A nanobody against an AcrR family transcriptional regulator

The target, an AcrR family transcriptional regulator from Actinomycetes: MASGEDSALIWTRPEPGSRRPRFTRDQIASTALAIADAEGFAAVSMRRIAADLGAGTMTLYHYVRTKDELVALMDDAIMGKVLIPDDEFPAHWYDALTVIATRTWTVLMRHPWALHSLRQAPVGPNAMRHFEQSLAALAGTDLDPPEKFALLSMVDDYVHGNVLRSAETHSAATPPPDDETAQAALRFAETQYSSGHFPHMQALFGDKDPHQVFPAHNPEARFHHGLTTLLTGAAQKLHLPRPATDAPREQID

The starting nanobody, numbered sequentially along its chain: QVQLQESGGGLVQPGGSLRLSCAASGRLFGVLAMSWFRQAPGKEREFVATALRSFRFTFYADSVQGRFTVSRDNAKNTVYLQMNSLKPEDTAVYYCAILQYDESGELRNYWGQGTQVTVSS

Every structure and every statement about binding here comes from computed predictions, not measurements.

1. The first mutant was Leu32Ile/Ser54Ala. In CDR1, Leu32 had rested on the target's Ala150, and in CDR2, Ser54 on its Ser153. Predicted binding was stronger, and this became the working design. Ile32 also reached the target's Phe149, while Ala54 added Asp156, which the binder's Phe55 stopped touching. The backbone of binder Gly105 gained a hydrogen bond to target Lys237. Closer nonpolar packing may have helped, though neither change could be credited alone.

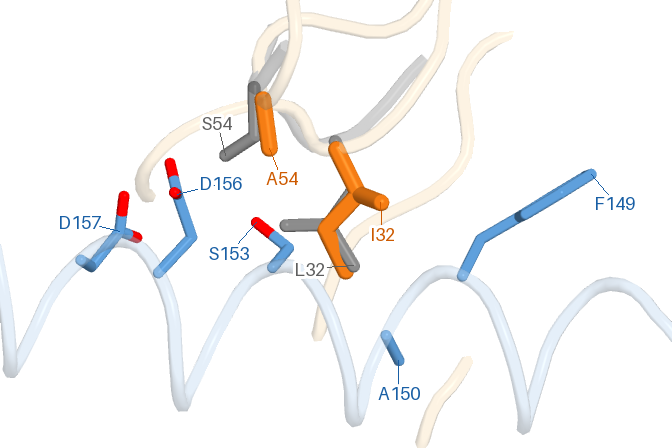
Leu32Ile/Ser54Ala near Phe149, Ala150, Ser153 and Asp156, with old side chains gray, new ones orange and target residues blue. The close-ups each come from a single predicted structure, whose polar contacts are dashed; the discussion ignores those that don't recur across predictions.

2. Arg56Asp replaced a CDR2 arginine that hydrogen-bonded to the backbone of the target's Ala121 and, in the starting design, had formed a salt bridge with its Asp75. Predicted binding was much weaker, and Arg56 stayed. The mutant could not be placed reliably on the target. Aspartate probably lacked the reach and hydrogen-bond donors needed here, and its charge would oppose Asp75.

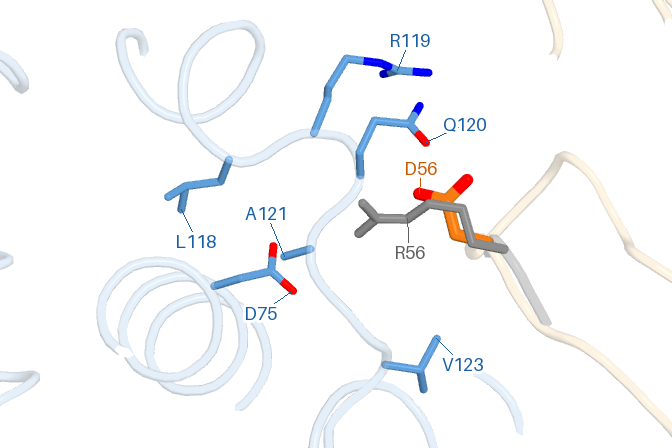
Arg56Asp with target residues Asp75, Arg119 and Ala121.

3. Phe57Met changed a CDR2 ring that lay against the target's Met128 and Phe131. Predicted binding became much stronger, and Met57 joined the working design. Methionine kept the same partners, while the binder's Phe55 regained target Asp156 and Arg56 picked up target Val123. A slender, flexible side chain may have filled this hydrophobic spot while letting its neighbours settle.

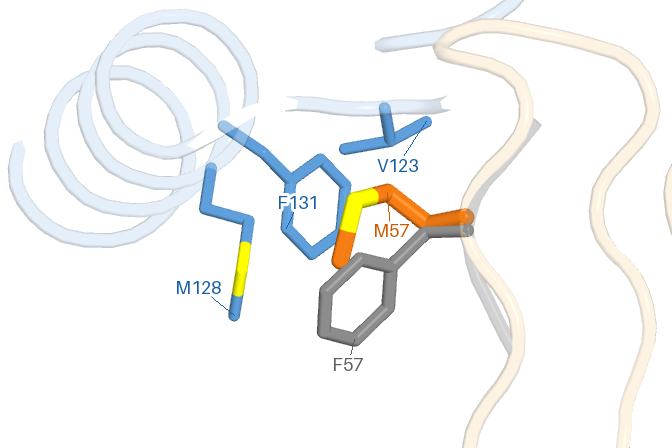
Phe57Met with target residues Val123, Met128 and Phe131.

4. Next came Ala54Thr/Glu106Asp. Ala54 had touched the target's Ser153 and Asp156, and Glu106 in CDR3 had formed a salt bridge with its Lys237. The pair gave weaker predicted binding and was dropped. Thr54 and Asp106 preserved those interactions, so the contacts did not explain the loss. Crowding by the branched threonine was one possibility.

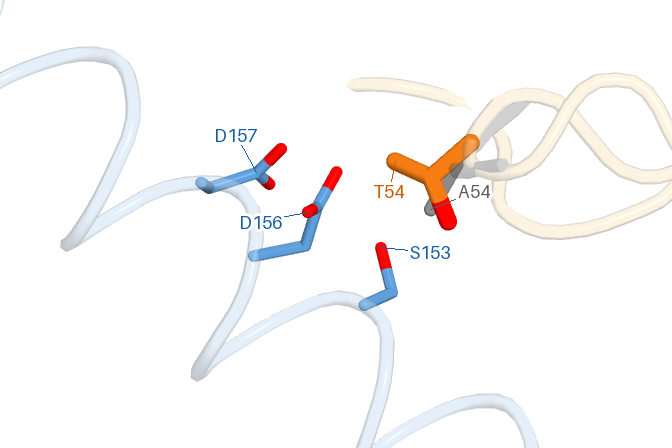
Ala54Thr with target residues Ser153, Asp156 and Asp157.

5. Ile32Asp/Leu107Glu altered Ile32, which lay on the target's Phe149 and Ala150, and the CDR3 residue Leu107, which covered its Pro146, Glu147 and Ala150. Predicted binding was far weaker, so both changes were discarded. No dependable pose emerged. Burying carboxylates against this largely nonpolar stretch of helix would be costly, and Glu107 might also have repelled the target's Glu147.

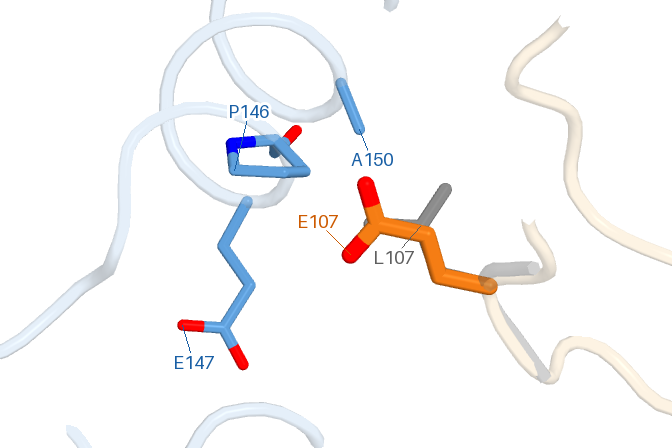
Leu107Glu, overlaid on the earlier design's pose, with target residues Pro146, Glu147 and Ala150.

6. Ala54Tyr/Phe59Val changed two CDR2 residues: Ala54, against the target's Ser153 and Asp156, and Phe59, against its Phe131 and Phe149. This mutant had much weaker predicted binding and was set aside. Tyr54 hydrogen-bonded to target His130 and Ser134, and took over Phe131, Ser134 and Leu152 from the binder's Phe55. That ring shifted to target Met79, binder Arg56 gained contacts with target Arg119 and Gln120, and Val59 fell short of Phe149. The new hydrogen bonds apparently could not make up for a displaced Phe55, thinner packing at 59, or both.

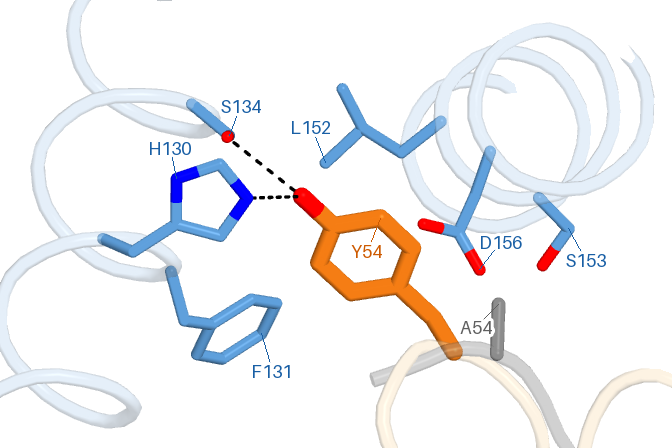
Ala54Tyr with target residues His130, Phe131, Ser134, Leu152 and Asp156.

7. In Phe55Tyr/Phe59Ile, the CDR2 ring at 55 had been nestled among the target's His130, Phe131, Ser134, Leu152 and Asp156, while Phe59 had spanned its Phe131 and Phe149. Stronger predicted binding made this the working design. Tyr55 kept the ring's contacts and added a hydrogen bond to Ser134, and Ile59 still reached both phenylalanines. The hydroxyl plausibly suited this partly polar pocket, although its contribution was not separated from that of Ile59.

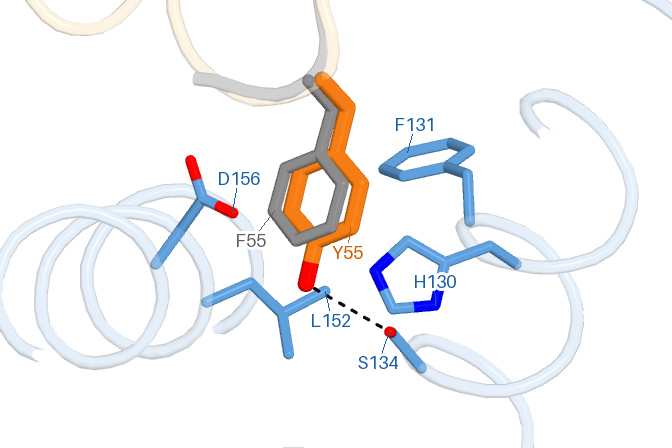
Phe55Tyr with target residues His130, Phe131, Ser134, Leu152 and Asp156.

8. Leu52Met/Tyr55Trp followed. Leu52 in CDR2 had leaned on the target's Phe131 and Phe149, and Tyr55 had occupied the pocket and hydrogen-bonded to its Ser134. Predicted binding came out much weaker, and neither change was kept. Both new side chains retained their packing partners, but the Ser134 bond vanished and binder Arg56 lost target Val123. The larger indole may have strained the loop, though Met52 could also have been responsible.

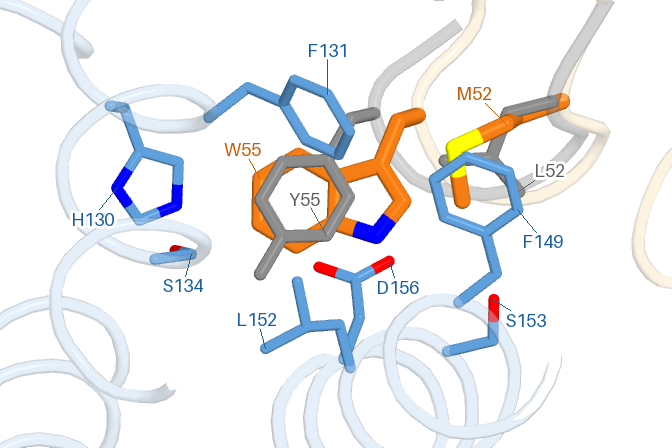
Leu52Met/Tyr55Trp with target residues His130, Phe131, Ser134, Phe149 and Leu152.

9. Met57Leu exchanged the methionine lying on the target's Met128 and Phe131 for another aliphatic residue. Predicted binding was weaker, so Met57 remained. Leu57 touched Phe131 but missed Met128, and binder Tyr55 lost target Asp156. Together with the phenylalanine result, this suggested that the site needed a long, unbranched shape as well as hydrophobicity.

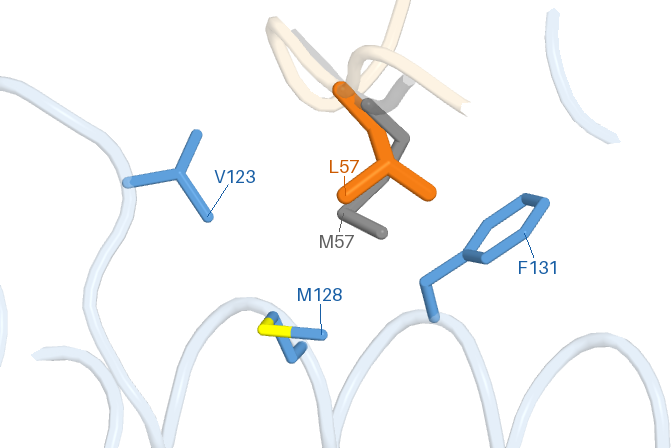
Met57Leu with target residues Val123, Met128 and Phe131.

10. Thr50Leu enlarged a CDR2 residue that only grazed the target's Phe149. Predicted binding was essentially unchanged, and the working design kept Thr50. Leu50 did make fuller contact with Phe149. That ring was already attended by the binder's Ile32, Leu52 and Ile59, so further covering perhaps had little to offer.

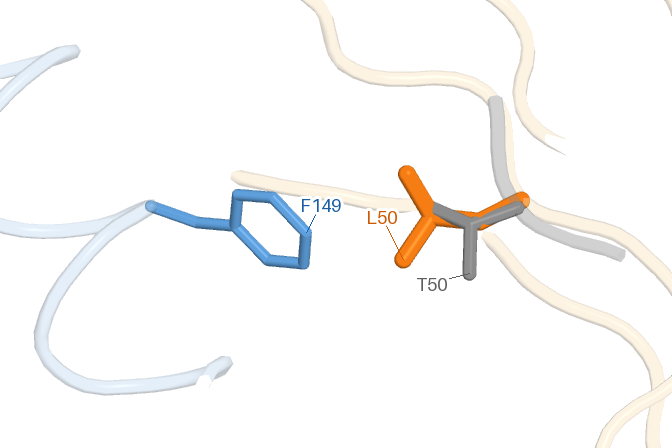
Thr50Leu with target residue Phe149.

11. Ile32Ser/Tyr55Phe changed the isoleucine on the target's Phe149 and Ala150 and removed the hydroxyl that bonded to its Ser134. The outcome was far weaker predicted binding, and the mutant was dropped. Its position on the target was uncertain. Since Phe55 had been tolerated in earlier designs, suspicion fell mainly on Ser32, which, like aspartate before it, took hydrophobic bulk away from this position.

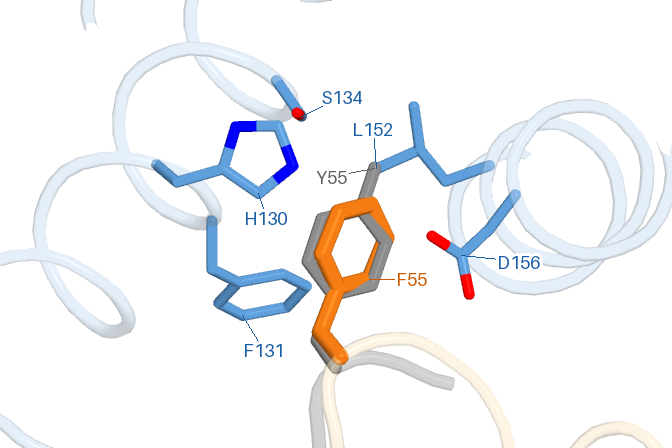
Tyr55Phe with target residues His130, Phe131, Ser134, Leu152 and Asp156.

12. Glu106Asp, now on its own, shortened the side chain that formed a salt bridge with the target's Lys237. Predicted binding stayed about the same, and Glu106 was retained. Asp106 only brushed the lysine, suggesting that the bridge contributed little. This also pointed to Thr54 as the likelier cause of the loss in mutant 4, although the working design had changed since then.

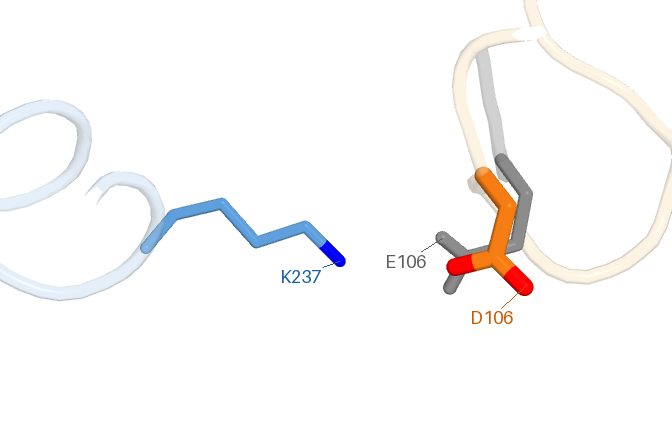
Glu106Asp with target residue Lys237.

13. Leu52Lys/Leu107Ile replaced one leucine resting on the target's Phe131 and Phe149 and another on its Pro146, Glu147 and Ala150. With much weaker predicted binding, the pair was not carried forward. The modelled placement was too doubtful to read contacts from. A charged lysine between aromatic rings seemed the likelier problem, but the different branching of Ile107 could not be excluded.

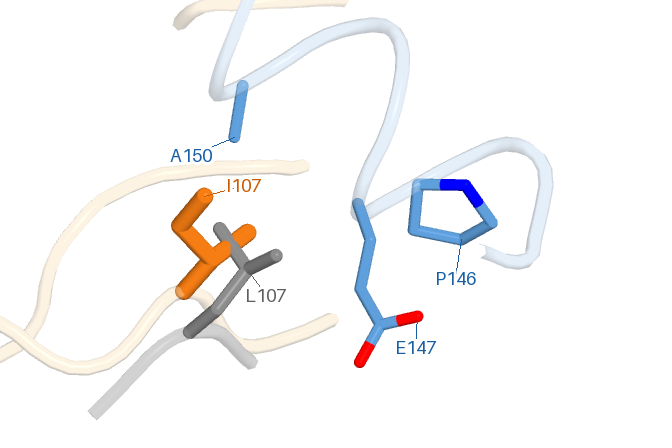
Leu107Ile, overlaid on the earlier design's pose, with target residues Pro146, Glu147 and Ala150.

14. Arg56Gly/Leu99Ile changed the arginine that engaged the target's Asp75, Ala121 backbone and Val123, along with a CDR3 leucine on its Pro146. Predicted binding was far weaker, leaving the working design as it was. No trustworthy complex was obtained. Glycine could supply none of arginine's side-chain interactions and may have loosened the loop. That agreed with the Arg56Asp result, though Ile99 may have contributed.

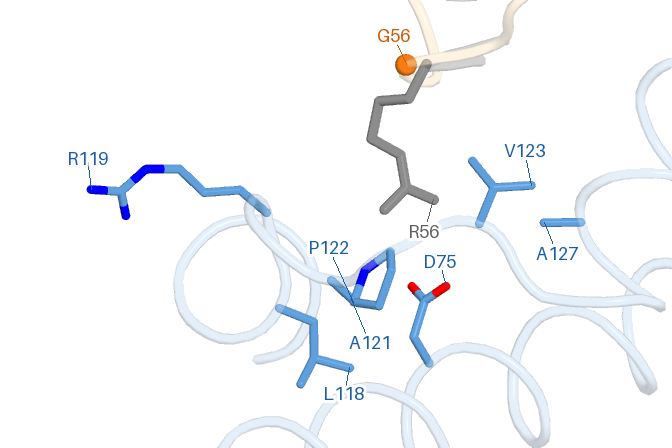
Arg56Gly, overlaid on the earlier design's pose, with target residues Asp75, Ala121 and Val123.

The best design overall was mutant 7, which carried Leu32Ile/Ser54Ala/Phe55Tyr/Met57 in place of Phe57, together with Phe59Ile. Its predicted binding was much stronger than that of the starting nanobody, and its interface was modelled with confidence.

Its sequence: QVQLQESGGGLVQPGGSLRLSCAASGRLFGVIAMSWFRQAPGKEREFVATALRAYRMTIYADSVQGRFTVSRDNAKNTVYLQMNSLKPEDTAVYYCAILQYDESGELRNYWGQGTQVTVSS

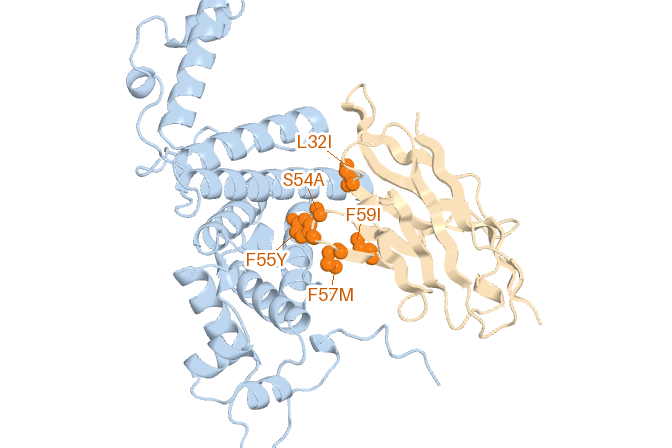
The whole final complex, with the target pale blue, the binder pale orange and side chains that differ from the start as orange spheres.

Against this target, the predictions favored an interface carried mainly by CDR2. The clearest preferences, each tested by a single change, were for arginine at binder position 56, reaching the target's Asp75 and Ala121 backbone, and methionine at 57, against its Met128 and Phe131. Paired changes supported a small residue such as alanine at 54 and tyrosine at 55, with its ring in the pocket and its hydroxyl on target Ser134.

Around these, the favored design placed aliphatic side chains at 32, 52 and 59 against the target's Phe131, Phe149 and Ala150, and leucines at 99 and 107 over its Pro146. Binder Arg53 formed a salt bridge with target Asp157 but was never varied, while positions 50 and 106 were indifferent to the changes tried.

The predictions argued against losing Arg56 or putting leucine or phenylalanine at 57. Less directly, because the changes came in pairs, they disfavored charged or polar residues on the hydrophobic patch, extra bulk at 54 and tryptophan at 55.